# Side-chain substitutions in a nanobody against a GyrI-like protein

The target is a GyrI-like domain-containing protein from Euryarchaeota.

Target sequence: MEIKLKKTEEKQVAYIFYTGPVEDMGDLIGEIVDWMMAQNVEMTGPPYSAYYTSPAEVAPQDMQYEMGVPFAGQASEAGKVKIKTMPVQKVISAIHKGPYSEVGPVYEVLMNKVIEDGYQMIGAPIEIYFNSPMEVPESDLLTEIQFPVVKI

Starting nanobody, numbered sequentially along the chain: QVQLVESGGGLVQAGGSLRLSCAASERLSRYYVMGWFRQAPGKEREFVAAINHSGDRTDYADSVKGRFTISRDNNKNTISLQMNSLKPEDTAVYYCAARFNFSSDNSEKRYRHWGQGTQVTVSS

Co-folded model of the target and the binder:
Amino acid sequence: MEIKLKKTEEKQVAYIFYTGPVEDMGDLIGEIVDWMMAQNVEMTGPPYSAYYTSPAEVAPQDMQYEMGVPFAGQASEAGKVKIKTMPVQKVISAIHKGPYSEVGPVYEVLMNKVIEDGYQMIGAPIEIYFNSPMEVPESDLLTEIQFPVVKI
Amino acid sequence: QVQLVESGGGLVQAGGSLRLSCAASERLSRYYVMGWFRQAPGKEREFVAAINHSGDRTDYADSVKGRFTISRDNNKNTISLQMNSLKPEDTAVYYCAARFNFSSDNSEKRYRHWGQGTQVTVSS
Repeated sequence: MEIKLKKTEEKQVAYIFYTGPVEDMGDLIGEIVDWMMAQNVEMTGPPYSAYYTSPAEVAPQDMQYEMGVPFAGQASEAGKVKIKTMPVQKVISAIHKGPYSEVGPVYEVLMNKVIEDGYQMIGAPIEIYFNSPMEVPESDLLTEIQFPVVKI
Repeated sequence: QVQLVESGGGLVQAGGSLRLSCAASERLSRYYVMGWFRQAPGKEREFVAAINHSGDRTDYADSVKGRFTISRDNNKNTISLQMNSLKPEDTAVYYCAARFNFSSDNSEKRYRHWGQGTQVTVSS
């Protein structure tokens, strides 16, 4: 597994903050896509999630996370959809190839790397979804996991 | 707004065939998996079939495998359901529906957009 230290790009995102099971994420992205169509704006990159709680620590219905989509153009917030700018961040990251349910070992490897290299996490872990299960078999799903960090 | 319009329903004898169509807006079809559901009187609406945007991934309910074929015509922005070897238990209102293509979950609750439905009646 290749681990990378890199800087992200600044981007405008449309997102929904949500409390509930993670299997609801497709519904959240669908709501954002419907909003984008109504606002006549364009998706500029893959969807992401940011996790504010851990499934090891809370029940599924109590998970807190956001789902979002980067976009270009002028738009107004509506309903649950909010707009923010994600800043440039330094991240330690890796790409997971395979089913979403098998992502846990990647988190362990990244956490160990953060500690070994003297970094401190400064934000929620981010997952970026480069393809979908309706495009490829689960064994070919590509998810980037990013840990936002600062050097101690 | 997203619009889904079904057509092609009607009365057919058992063993016969029928082809349903659903027209969708071009913007919806790019980002969504399209599918068919059906609801018999007194029953819950059930999944029938789904197809992705490129047409190369499909899914079917066990009760219709081998008899029904979902297909897609991206030039016309339509999907179709070819129904062969029809049985009286296929009698239902058939709904065209769409969900975001992020998941393989075909549960009714994942489908965000729905047509008004078309009646299919299969006589014995």

All structures here, and all verdicts on whether a substitution helps binding, harms it or leaves it alone, are computed rather than measured.

## 1. F100V

F100V, in CDR3, comes out ahead of the starting design in the prediction. Phenylalanine lies against the target's helical residues I29, G30 and V33, while valine keeps only I29 and G30. Elsewhere, binder R30 gains a salt bridge to target E135, and binder Y32 loses its hydrogen bond to the G30 backbone. A compact hydrophobic group may sit more easily against this helix than a ring does. This variant becomes the incumbent, the best design so far.

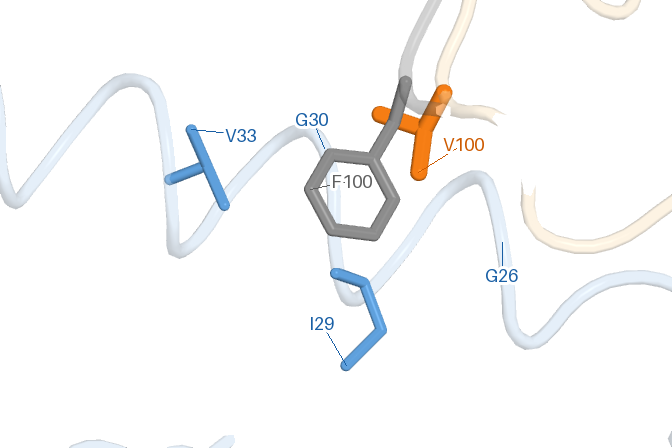
F100V, with the old side chain in gray, the new one in orange and target G26, I29, G30 and V33 in blue. In every panel, a dashed line is a polar contact in that particular model; a bond that most other predictions lack is treated as absent in the text.

## 2. R57L + H113K

Predicted binding is weaker with R57L + H113K than with the incumbent. In CDR2, arginine 57 rests on the target loop at M134 and E135, whereas leucine reaches only M134. In CDR3, lysine 113 replaces histidine's hydrogen bond to target D34 with a salt bridge. A new charge pair is thus no guarantee of improvement, though either substitution could be responsible.

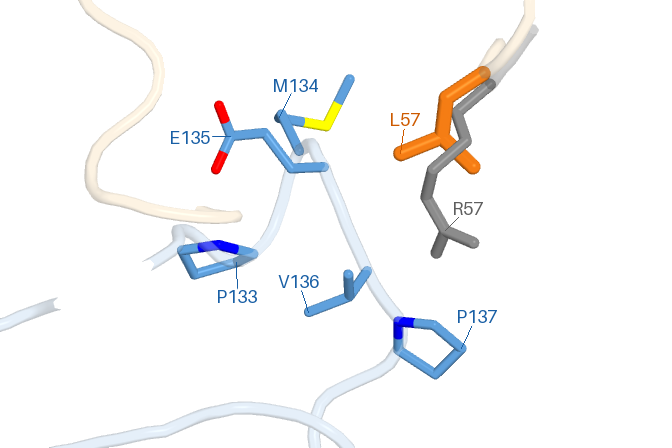
R57L beside target P133, M134, E135, V136 and P137.

## 3. N101A

N101A, in CDR3, is predicted to weaken binding. Asparagine hydrogen-bonds to target S132 and lies against M134. Alanine still touches M134 and bonds to S132 through its own backbone. The contacts change little, but a methyl group probably offers this loop less than a longer, polar side chain can.

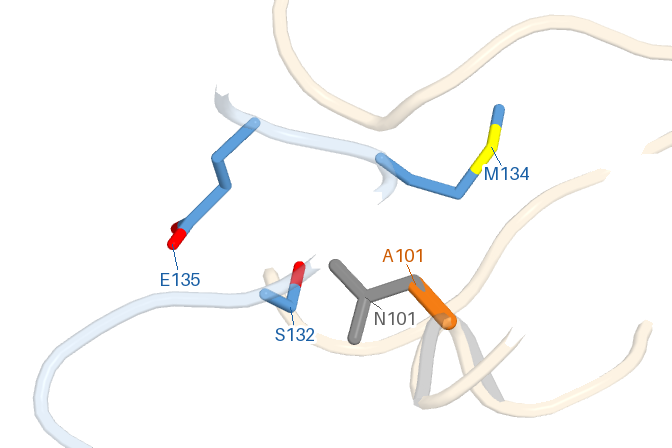
N101A near target S132, M134 and E135.

## 4. S29W

The CDR1 substitution S29W falls behind in the prediction. Serine only grazes target V33 and M37, and tryptophan finds no lasting contact. Binder R30 loses its salt bridge to target E135, although binder R27, R57 and V100 gain contacts with target E42, M134 and V33, respectively. The large ring seems to shift its neighbours without adding useful packing of its own.

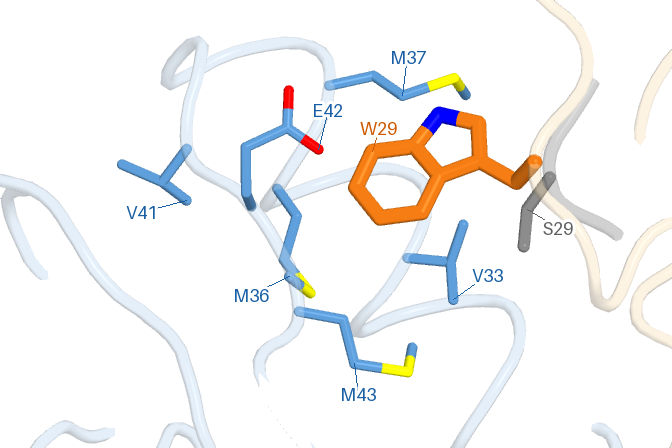
S29W with target V33, M36, M37, V41, E42 and M43.

## 5. Y32N + R110L

With Y32N + R110L, predicted binding is far weaker. In CDR1, tyrosine 32 hydrogen-bonds to target D34, while asparagine merely brushes target V33. In CDR3, arginine 110 forms salt bridges with target D24 and D27 and a hydrogen bond to the E23 backbone. Leucine, uncharged and unable to donate a side-chain hydrogen bond, keeps none of these. Gains elsewhere, including a salt bridge from binder R112 to D27, do not compensate. The cost cannot be divided between the two substitutions.

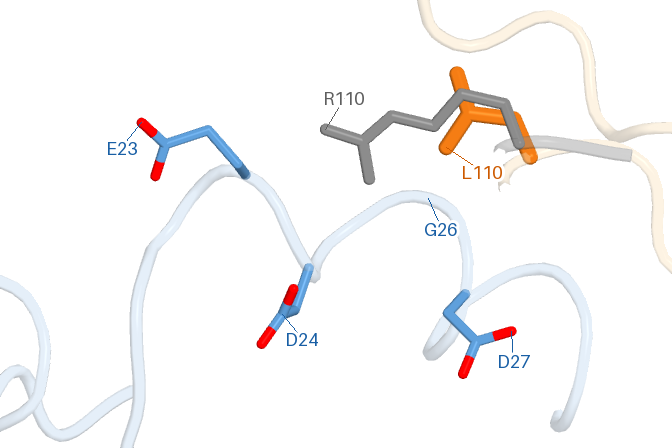
R110L facing target E23, D24, G26 and D27.

## 6. F102L

F102L, in CDR3, comes out behind in the prediction. Phenylalanine fits among target G26, I29, P47 and Y129. Leucine retains the helix contacts, G26 and I29, but loses the other two, and the salt bridge from binder R30 to target E135 also goes. Both side chains are hydrophobic, so the ring's reach and flat shape are the likely advantage.

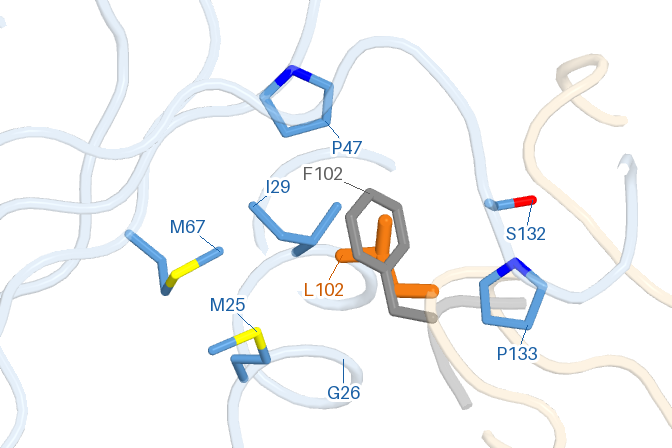
F102L among target M25, G26, I29, P47, M67, S132 and P133.

## 7. R112Y

R112Y, also in CDR3, is predicted to weaken binding greatly. Arginine lies along target G30 and E31 and ends in a salt bridge with D34. The tyrosine variant has no reliably modelled binding position, so its contacts cannot be read. A long, flexible, positive side chain plausibly suits this acidic helix better than a neutral ring.

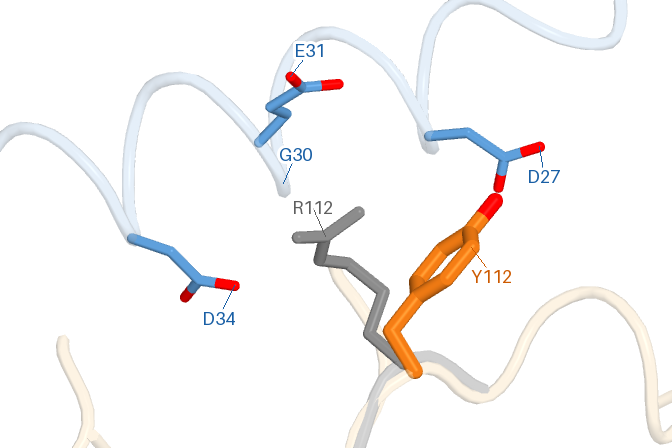
R112Y, laid onto the earlier design's pose, with target D27, G30, E31 and D34.

## 8. N101D

N101D leaves predicted binding about level with the incumbent's. Aspartate preserves asparagine's hydrogen bond to target S132 and its contact with M134, and adds packing against S132 and a hydrogen bond to the M134 backbone. The two residues are nearly the same shape, which may explain the tolerance. The added contacts bring no clear gain, and N101 stays.

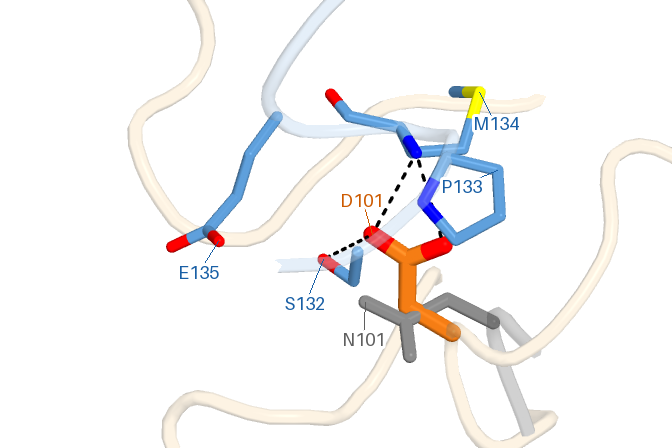
N101D alongside target S132, P133, M134 and E135.

## 9. Y32W

Predicted binding is essentially unchanged by Y32W. Tyrosine's hydrogen bond to target D34 disappears, and tryptophan instead leans on target V33. That bond is evidently replaceable, perhaps because another large aromatic group can make up for it through hydrophobic contact. The incumbent keeps its tyrosine.

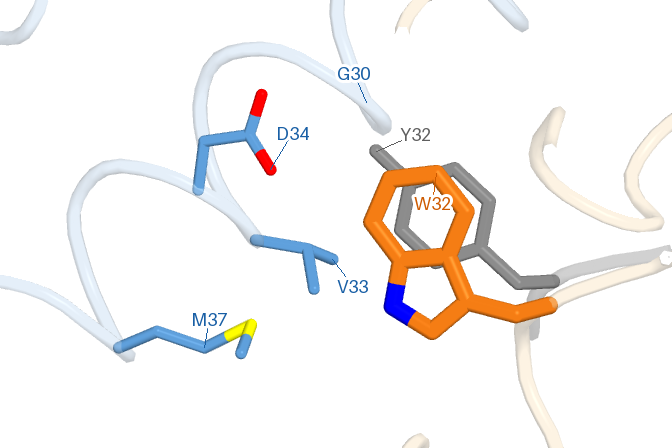
Y32W next to target G30, V33, D34 and M37.

## 10. R112H

R112H lands far behind in the prediction. Histidine hydrogen-bonds to target D27 but gives up arginine's packing on G30 and E31 and its salt bridge to D34. Histidine is shorter and mostly uncharged at neutral pH. Together with the tyrosine variant, this suggests that position 112 needs arginine's reach, its charge or both.

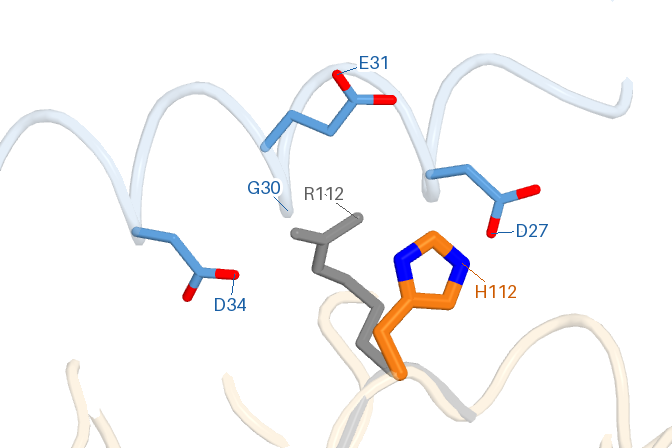
R112H with target D27, G30, E31 and D34.

## 11. Y32V

Predicted binding is much weaker with Y32V. Valine has no group to replace tyrosine's hydrogen bond to target D34, and the variant cannot be placed on the target with confidence. Since tryptophan is tolerated without that bond, the missing aromatic bulk is the likelier cause. The variant containing Y32N fits this reading, although it also changes R110.

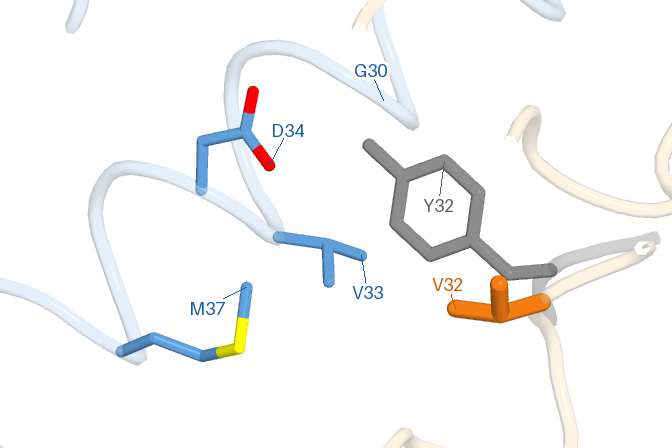
Y32V near target G30, V33, D34 and M37.

## 12. N101P

N101P is predicted to weaken binding sharply. Asparagine engages target S132 and M134, but with proline the modelled complex is too uncertain to assign contacts. Proline lacks a backbone NH and restricts the chain's conformation, so it may disturb backbone hydrogen bonding here or bend CDR3 out of shape.

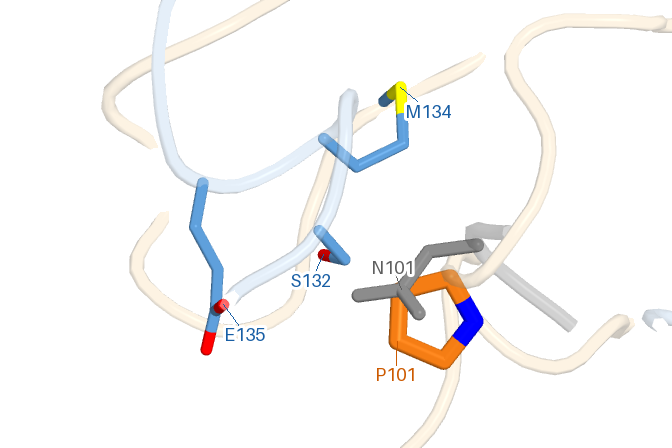
N101P beside target S132, M134 and E135.

## 13. N101K

N101K roughly ties with the incumbent in the prediction. Lysine bonds to target S132 through its backbone, packs against S132 and E135, and forms a salt bridge with E135, giving up asparagine's contact with M134. Meanwhile, binder R30 loses its own bridge to E135, binder Y31 leaves target M43, and binder R27 picks up target M37, N40 and V41. These exchanges may cancel out. Position 101 accepts polar side chains of either charge, and the incumbent stands.

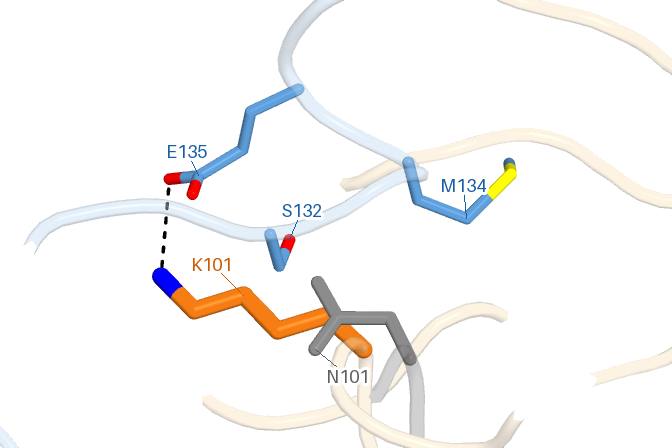
N101K with target S132, M134 and E135.

## 14. A50V

A50V, in CDR2, comes out far ahead in the prediction. Alanine makes no lasting contact with the target, whereas valine reaches target M134, a residue that binder V33, N52, R57 and N101 also engage. The extra methyl groups probably fill a gap beside the methionine and bury more of its hydrophobic side chain. In CDR3, N101 trades a hydrogen bond to target S132 for packing, and V100 loses target G30. This variant, carrying F100V + A50V, is the new incumbent.

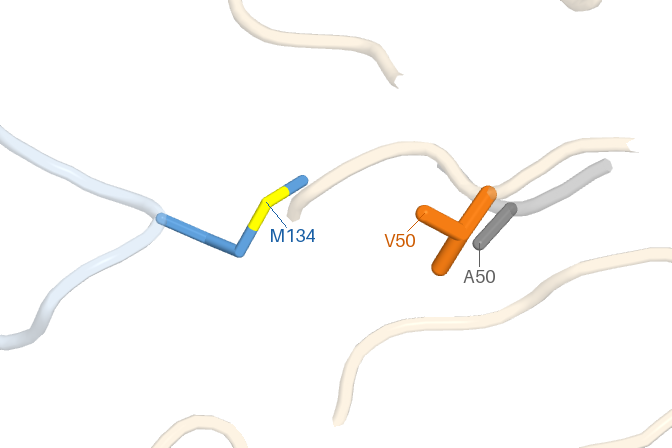
A50V and target M134.

## 15. R57N + N101D

R57N + N101D is predicted to strengthen binding. Arginine 57 stretches across target M134, E135 and V136, while asparagine touches only M134 and hydrogen-bonds to its backbone. Aspartate 101 keeps the existing contacts with target S132 and M134 and adds P133. Binder E26, Y32 and V100 gain packing on target M37, D34 and G26, respectively.

Short polar side chains may fit this loop more closely. N101D alone made little difference, which hints at a role for R57N, but that comparison preceded A50V, so neither substitution can take sole credit. Both are carried forward.

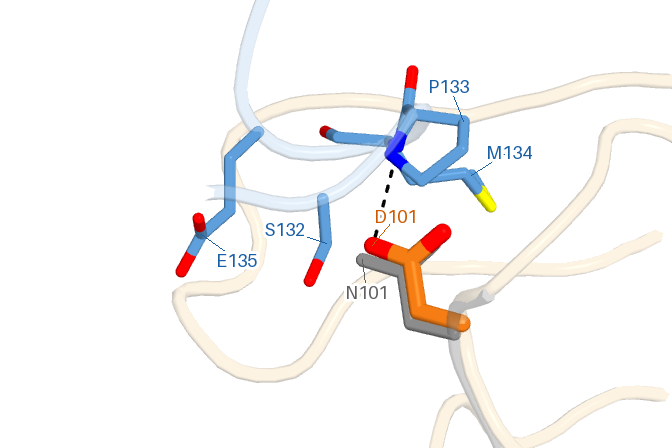
N101D against target S132, P133, M134 and E135.

## 16. V33L

Predicted binding is weaker with V33L, in the binder's CDR1. Leucine touches target M134 just as valine does, but binder V50 loses its contact with that methionine. Binder F102 also shifts, leaving target I29 and Y100 and meeting M67. The longer side chain appears to crowd a closely fitted group of residues, so the incumbent is retained.

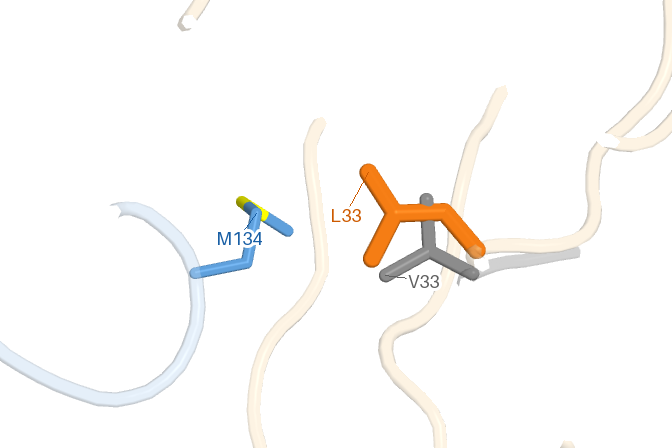
Binder V33L next to target M134.

## 17. V33A

The binder substitution V33A falls far behind in the prediction. Valine sits against target M134, which alanine hardly reaches. CDR1 contacts rearrange too: binder E26 and S29 lose target M37 and V33, R27 gains target M37 and N40, and R30 switches its salt bridge from target E135 to E42. Alanine probably leaves a gap beside the methionine. With leucine also behind, valine looks the best size of the three and is kept.

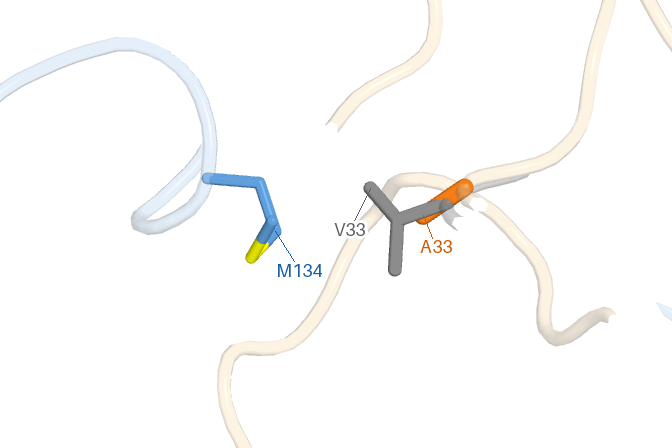
Binder V33A next to target M134.

## What the predictions favor

The best design overall is variant 15, which carries A50V + R57N + F100V + N101D. Its predicted binding is far stronger than the starting design's, and its interface is modelled with confidence.

Final sequence: QVQLVESGGGLVQAGGSLRLSCAASERLSRYYVMGWFRQAPGKEREFVAVINHSGDNTDYADSVKGRFTISRDNNKNTISLQMNSLKPEDTAVYYCAARVDFSSDNSEKRYRHWGQGTQVTVSS

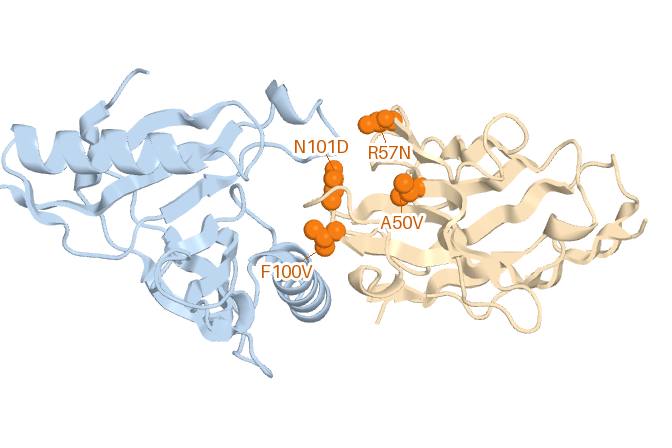
The final complex, with the target in pale blue, the binder in pale orange and side chains that differ from the start as orange spheres.

The predictions favor a snug enclosure for target M134. Valines at binder positions 33 and 50 supply the hydrophobic packing, while N52, N57 and D101 touch the methionine and hydrogen-bond to its backbone. Position 101 tolerates asparagine, aspartate or lysine.

Against the target helix, they favor a compact valine at binder position 100 and phenylalanine at 102, which in the final design spans target M25, G26, I29, Y100 and Y129. Binder position 32 needs a large aromatic side chain, tyrosine or tryptophan, near target V33 and D34.

The target's acidic residues call for positive partners. Binder R112, paired with target D34, has the clearest support. R110 bridges target D24 and D27, and H113 hydrogen-bonds to D34, although both were changed only alongside other substitutions. Binder R30 pairs with target E135.

The predictions argue against a ring in place of R112, a small residue at binder position 32, alanine or proline at 101, leucine at 102 and tryptophan at 29. Around target M134, size matters in both directions: avoid alanine at binder positions 33 and 50, and avoid enlarging 33 to leucine.